The target is a DUF3842 family protein from Bacillota. Its binding site spans helices and neighbouring loops, mixing hydrophobic and charged side chains.

Target sequence: MNIVVLDGMGGGIGSRIVGILKDEIPPYIEIYGLGTNALATAAMLKKGANKGATGENAIAVTVKKADFIIGSIAMTIPNSMMGEVTPKMVEAIGNSDGLKIYIPILPENHHIVSLEEKPLLLQIREAVSLIKKELNLGDV

The starting design is a 94-residue minibinder: SRELARAARELLRLLRDPNSSAAEIRRALRRLERALGEAEGAEEPIELEIIFQTPDTVILKDANGNYYVYIPEDGQFLKIDKEDFEELIAYLRR

This is the structural model for those sequences.
Amino acid sequence: MNIVVLDGMGGGIGSRIVGILKDEIPPYIEIYGLGTNALATAAMLKKGANKGATGENAIAVTVKKADFIIGSIAMTIPNSMMGEVTPKMVEAIGNSDGLKIYIPILPENHHIVSLEEKPLLLQIREAVSLIKKELNLGDV
Amino acid sequence: SRELARAARELLRLLRDPNSSAAEIRRALRRLERALGEAEGAEEPIELEIIFQTPDTVILKDANGNYYVYIPEDGQFLKIDKEDFEELIAYLRR
């Protein structure tokens, strides 16, 4: 059972997701921290990801094994994050059979209708709660 | 911890109930302080001040400036940083 956390830039969102996962998910579930750059990967490892890898090919290969993929929705938008998110990464994420759970941090010129504005903390906790439900995990 | 979340829920329940006594609320707060101290590995309860509340949540602060919140959506009691506290307060005041 593998949870893949994706991030770029400074790894801020990904590291927060990893921290909450480590607090809420049983330790036998593997958490992979996959960064578009080494700083993002390191941030996720520091927060307790079991394994980390950096770059286009690492992401493309590893998301194929994921049962869950979680990160900013920007990871599905080509050339987002100042160009760090490549079209190949986007294709690999979309082609994975894992459940995709996105935090709605939108790049410029993107809008999602019916999206409720919530603090980032509440968005991340909602995403983790969905993973717990899919794994049949109760309150801890 | 489960005990920490339960203590926070009990405090919130008493804060919402107009029939609660100050003594009941103080005892619930003290239980939360003990549970937090145990969860943090402290030798003593961590003293908390209630700084904001709604019918569904309560936000507290300790003497070191750490913030804590009860998250009604998932039933957890969490330590949060200042940035999360400020964003959360702005959201809750809407």

Every structure and binding outcome here is computed rather than measured.

At the start, the binder's third helix lies against target Pro119, Leu121 and Leu122, while its fourth strand and a nearby loop meet target Arg125. Each round mutates the template, meaning the best design so far, and only an improvement replaces it.

## Round 1: Y91R

Binder Tyr91, in the third helix, rests against target Lys118, Pro119 and Leu122. With Y91R, predicted affinity falls far below the template's. The variant cannot be placed reliably on the target, probably because a flexible, charged arginine is a poor substitute for a flat ring on this patch.

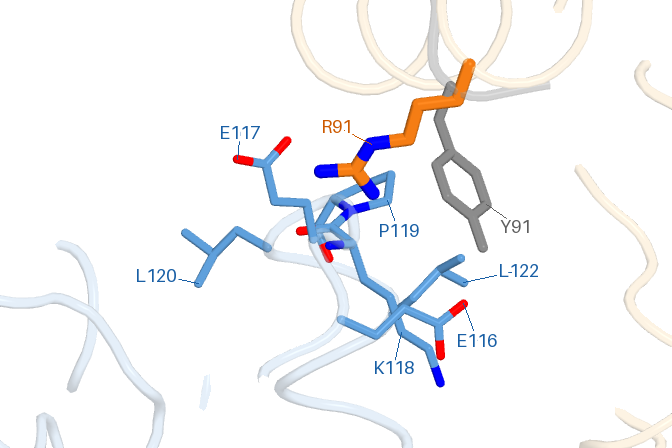
Y91R laid onto the template's pose, with the old side chain gray, the new one orange and target residues, including Lys118, Pro119 and Leu122, blue. Each close-up shows one of several predicted models, with close polar atoms joined by dashes; only those that persist from model to model count as bonds in the text.

## Round 2: Q76I

Binder Gln76, in the fourth strand, only grazes target Arg125 and Val140. The Q76I binder is predicted to outperform the template and takes its place.

Ile76 lies against target Glu24 and Arg125, with a backbone hydrogen bond to the latter. The pose shifts, bringing binder Leu78 onto target Ile20 and binder Ile80 onto target Leu121. Binder Ile71 leaves target Leu122, and binder Glu87 loses its hydrogen bond to the target's Leu120 backbone. Isoleucine suits a strand and probably fits well against the carbon stems of the charged target residues.

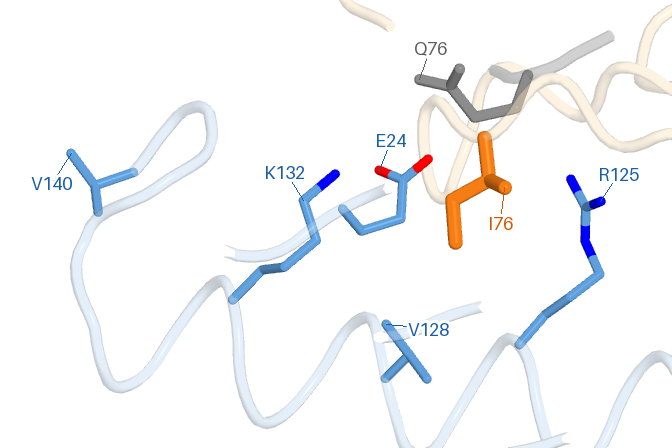
Q76I beside target Glu24, Arg125 and Val128.

## Round 3: L88F

Binder Leu88, in the third helix, contacts target Leu122. L88F is predicted to be detrimental to binding and is dropped.

Phe88 reaches target Pro119, Leu121 and Leu122, and the contacts lost in round 2 return. However, binder Ile71 leaves target Arg125, and binder Ile76 loses both target Glu24 and its hydrogen bond to Arg125. The larger ring may gain local packing at the strands' expense.

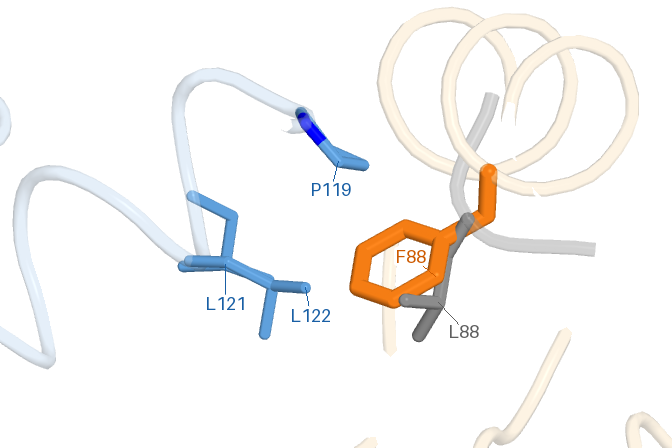
L88F beside target Pro119, Leu121 and Leu122.

## Round 4: D74A, D84T, L88F

Binder Asp74, in a loop, forms a salt bridge with target Arg125. In the binder's third helix, Asp84 pairs with target Arg16 and touches target Leu121, while Leu88 meets target Leu122.

Together the mutations seem to diminish predicted affinity sharply, leaving no dependable pose. Removing both salt bridges is a plausible cause, although L88F is already unfavorable alone.

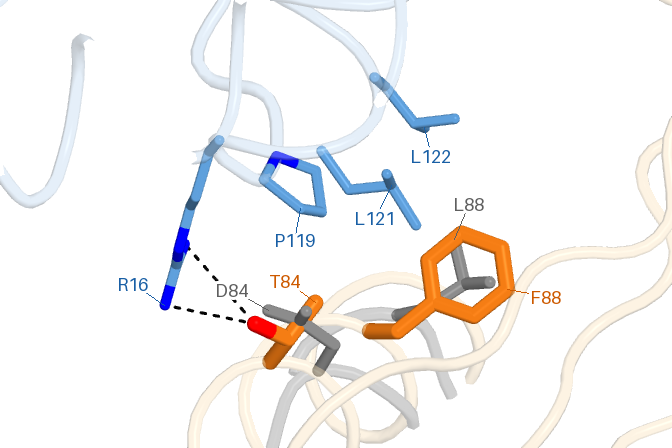
L88F and D84T beside target Arg16, Pro119, Leu121 and Leu122.

## Round 5: L78Q

Binder Leu78, in the fourth strand, sits against target Ile20. With L78Q, predicted affinity improves, and the mutation joins Q76I in the template.

Gln78 keeps that contact and adds a hydrogen bond to target Arg125. Glutamine likely suits this boundary between nonpolar and charged surface, since its carbons can pack while its amide accepts a hydrogen bond.

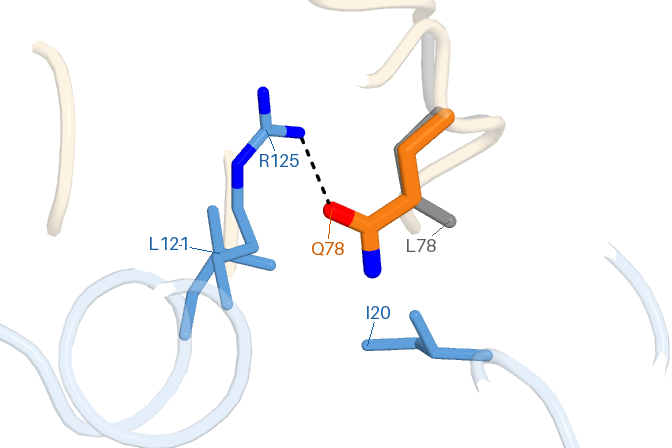
L78Q beside target Ile20, Leu121 and Arg125.

## Round 6: I71V

Binder Ile71, in the third strand, leans on target Arg125. The I71V binder is predicted to perform like the template, which stays. The shorter valine only brushes target Leu122 and Arg125, but binder Asp74 gains packing against Arg125, perhaps compensating.

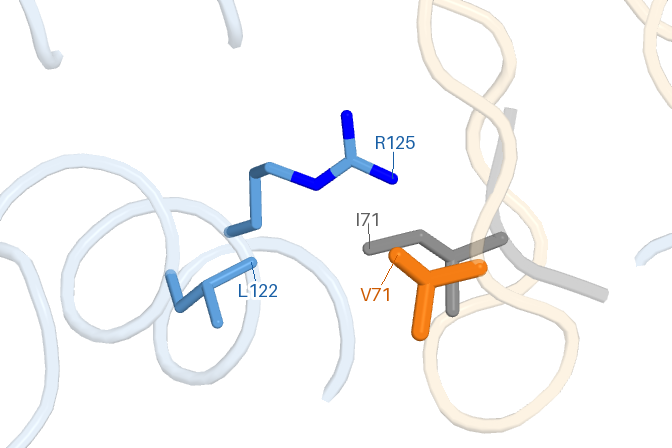
I71V beside target Leu122 and Arg125.

## Round 7: I46L

Binder Ile46 lies in a loop and makes no lasting contact with the target. I46L is predicted to be neutral for binding and is not kept. Leucine likewise stays off the target, so it has little apparent means of helping.

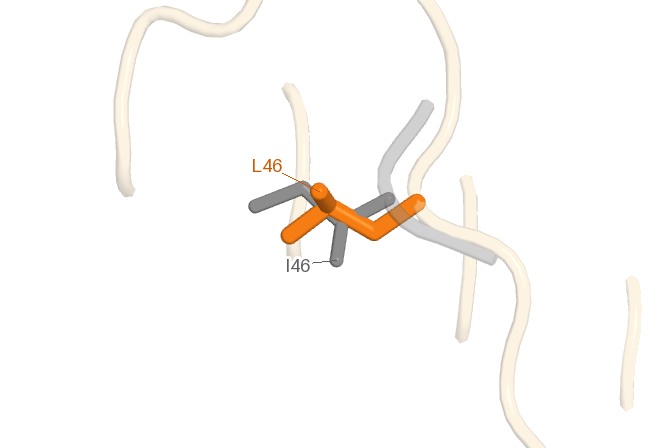
I46L, with no target residue near enough to draw.

## Round 8: S1T, V69F, Y91F

Binder Ser1, at the chain's start, hydrogen-bonds to the backbone of target Asp23, and binder Val69, in the third strand, skims target Arg125. Binder Tyr91 now hydrogen-bonds to target Glu116 besides covering its original patch.

This combination seems to weaken predicted affinity greatly, and no reliable complex emerges. Phenylalanine lacks tyrosine's hydroxyl at position 91 and could cause crowding at 69, but the effects cannot be separated.

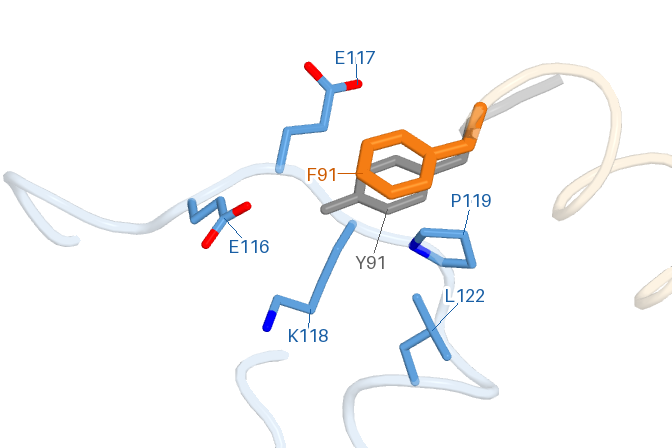
Y91F laid onto the template's pose, beside target Glu116, Lys118, Pro119 and Leu122.

## Round 9: V69R, I76V, L88F

Binder Val69 lightly touches target Arg125, binder Ile76 engages target Glu24 and Arg125, and binder Leu88 meets target Leu122. With these mutations, predicted affinity drops far below the template's, and the pose is uncertain.

The new arginine may repel target Arg125, while valine may shorten the useful reach of binder position 76. L88F could also contribute.

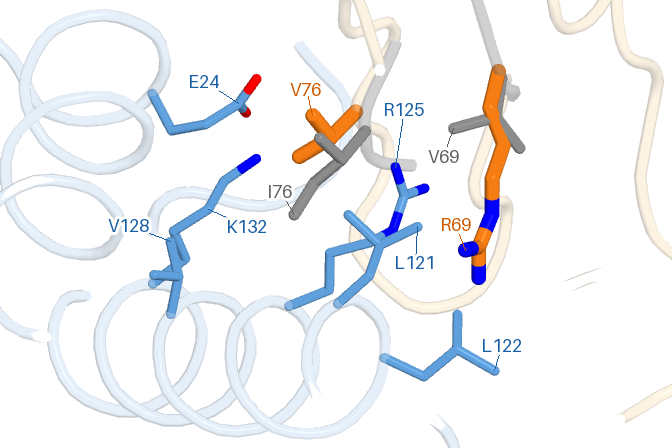
I76V and V69R laid onto the template's pose, beside target Glu24, Leu122 and Arg125.

## Round 10: S1D, A7L, Q78F

Binder Ser1 bonds to the target's Asp23 backbone, and binder Ala7, in the first helix, has no stable target contact. Binder Gln78 links target Ile20 and Arg125.

The variant is predicted to underperform the template by a wide margin, without a trustworthy pose. Phenylalanine cannot make glutamine's hydrogen bond, and the new aspartate may repel target Asp23, though neither explanation is tested alone.

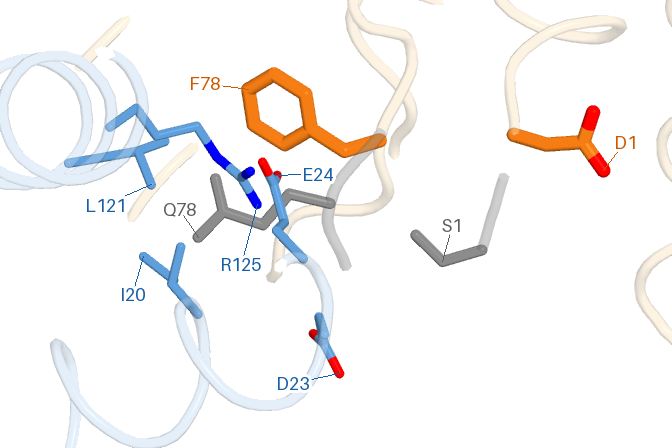
Q78F and S1D beside target Ile20, Asp23 and Arg125.

## Round 11: F77Y

Binder Phe77, in the fourth strand, makes only glancing contact with target Glu24. F77Y is predicted to be highly detrimental to binding, with no well-defined complex. The contacts do not explain so large an effect from an added hydroxyl.

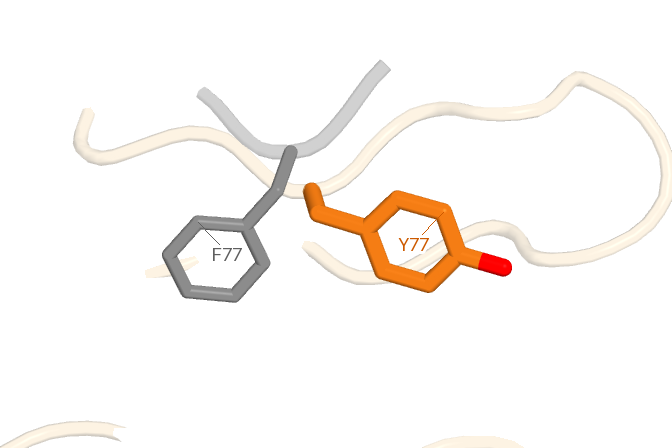
F77Y, with no target residue near enough to draw.

## Round 12: Y70F, I71V, E73K

In the binder's third strand, Tyr70 grazes target Arg125 and Ile71 rests on it. Binder Glu73, in the following loop, has no regular target partner. The combination seems to enhance predicted affinity, and all three mutations enter the template.

The new residues touch the target only lightly: Phe70 at Arg125, Val71 at Leu122 and Arg125, and Lys73 at Ser129 and Lys133. Elsewhere, binder Ala5 settles against target Asp139, binder Arg6 hydrogen-bonds to that residue's backbone, and binder Asp74 gains packing against target Arg125. The benefit may therefore be indirect. No single mutation can be credited, and I71V alone is neutral in round 6.

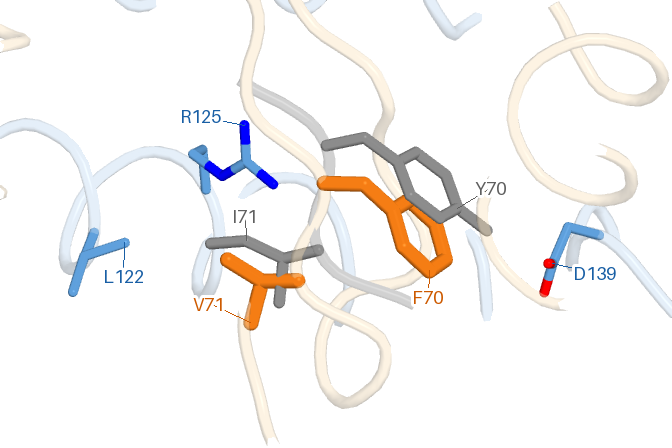
I71V and Y70F with target Leu122, Arg125 and Asp139.

## Round 13: R30Q

Binder Arg30, in the second helix, makes no sustained target contact. With R30Q, predicted affinity is retained, and the template stands. Binder Ser1 regains a hydrogen bond to the target's Asp23 backbone, but Gln30 remains outside the interface, which probably explains the tolerance.

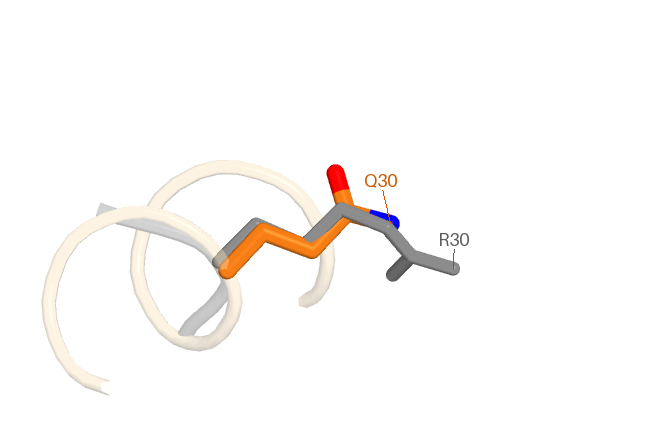
R30Q, with no target residue near enough to draw.

## Round 14: R2S, V69W, I76W

Binder Arg2, in the first helix, hydrogen-bonds to the backbone of target Gly138 and lies against target Asp139. Binder Val69 skims target Arg125, while binder Ile76 nestles among target Glu24, Arg125 and Val128.

The variant is predicted to fall far short of the template and finds no reliable placement. The tryptophans may overcrowd the space around target Arg125, and serine lacks arginine's reach, but their shares are unknown.

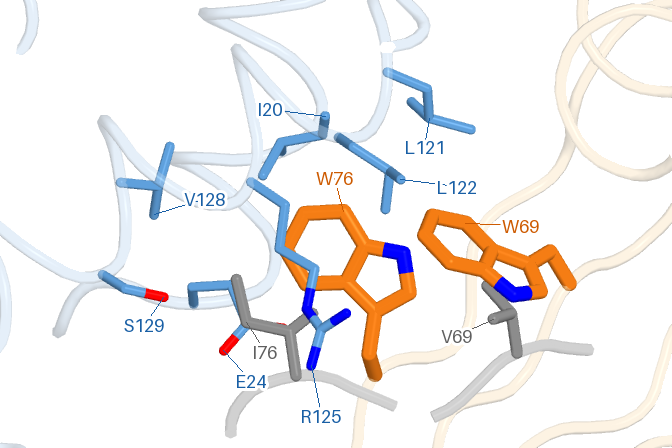
I76W and V69W beside target Glu24, Arg125 and Val128.

## Round 15: I46L

On the current template, binder Ile46 still has no lasting target contact. Here I46L is predicted to be detrimental to binding and is discarded.

Leu46 stays off the target, yet binder Arg6 loses its hydrogen bond to the target's Asp139 backbone. How the two are linked is unclear, but comparison with round 7 suggests that a mutation's effect can depend on its template.

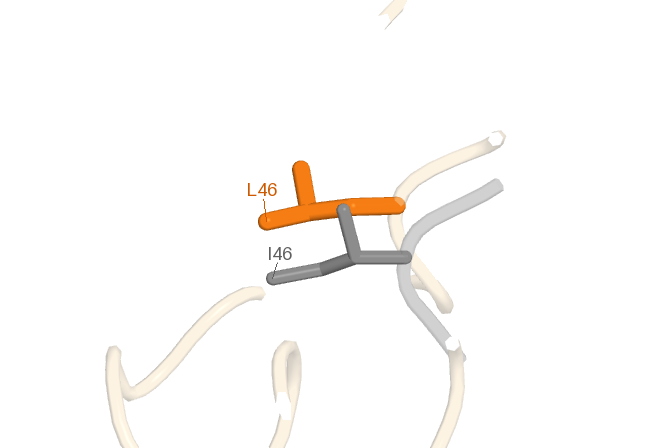
I46L, with no target residue close enough to show.

## Round 16: D74E

Binder Asp74 lies against target Arg125, forms a salt bridge with it and makes a backbone hydrogen bond to target Ser129. D74E seems to diminish predicted affinity severely, leaving the pose unresolved. Glutamate keeps the charge but is a carbon longer, so this loop probably depends on precise geometry.

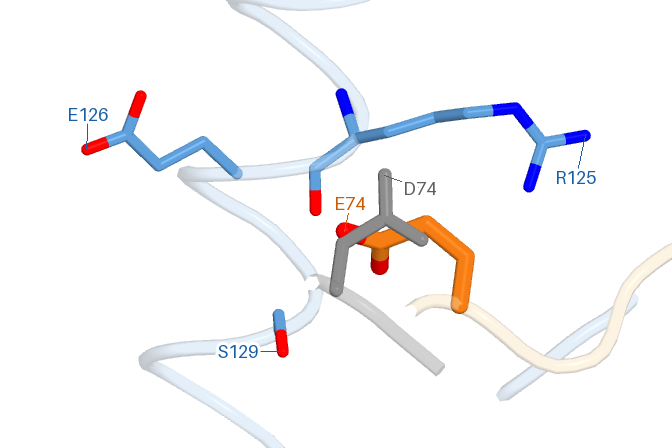
D74E beside target Arg125, Glu126 and Ser129.

## What the target wants

The best design is the template from round 12, carrying Y70F, I71V, E73K, Q76I and L78Q. It is predicted to bind far better than the start, with a confidently modelled interface.

Final sequence: SRELARAARELLRLLRDPNSSAAEIRRALRRLERALGEAEGAEEPIELEIIFQTPDTVILKDANGNYYVFVPKDGIFQKIDKEDFEELIAYLRR

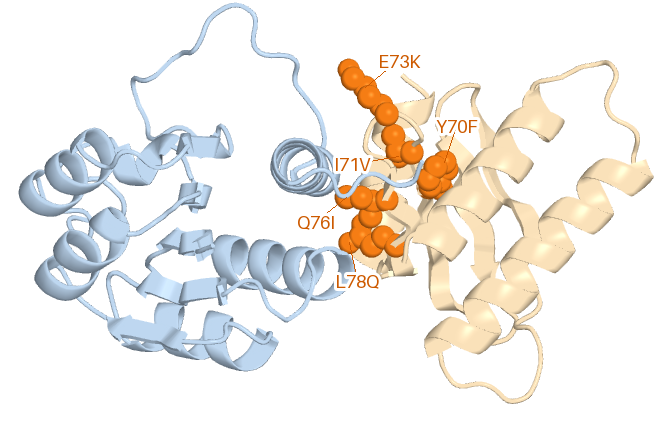
The whole final complex, with the target pale blue, the binder pale orange and side chains that differ from the start as orange spheres.

The predictions favor surrounding target Arg125 with complementary binder side chains: a short acid at 74, a branched hydrophobe at 76 that also meets target Glu24 and Val128, and an amide at 78 that also reaches target Ile20.

They also favor preserving the binder's third helix, where Asp84 pairs with target Arg16, Glu87 meets target Pro119, Leu88 fits target Leu122, and Tyr91 covers the patch around target Pro119 while bonding to target Glu116. Binder Ile80 adds hydrophobic contact with target Leu121. In the binder's first helix, Arg2, Ala5, Arg6 and Arg9 hold the target's tail around Asp139, with Arg9 supplying a salt bridge.

Single mutations argue against binder arginine at 91, phenylalanine at 88, glutamate at 74 and tyrosine at 77, so even conservative swaps deserve caution. Large side chains at binder positions 69 and 76 also look unfavorable, although that evidence comes only from combined mutations.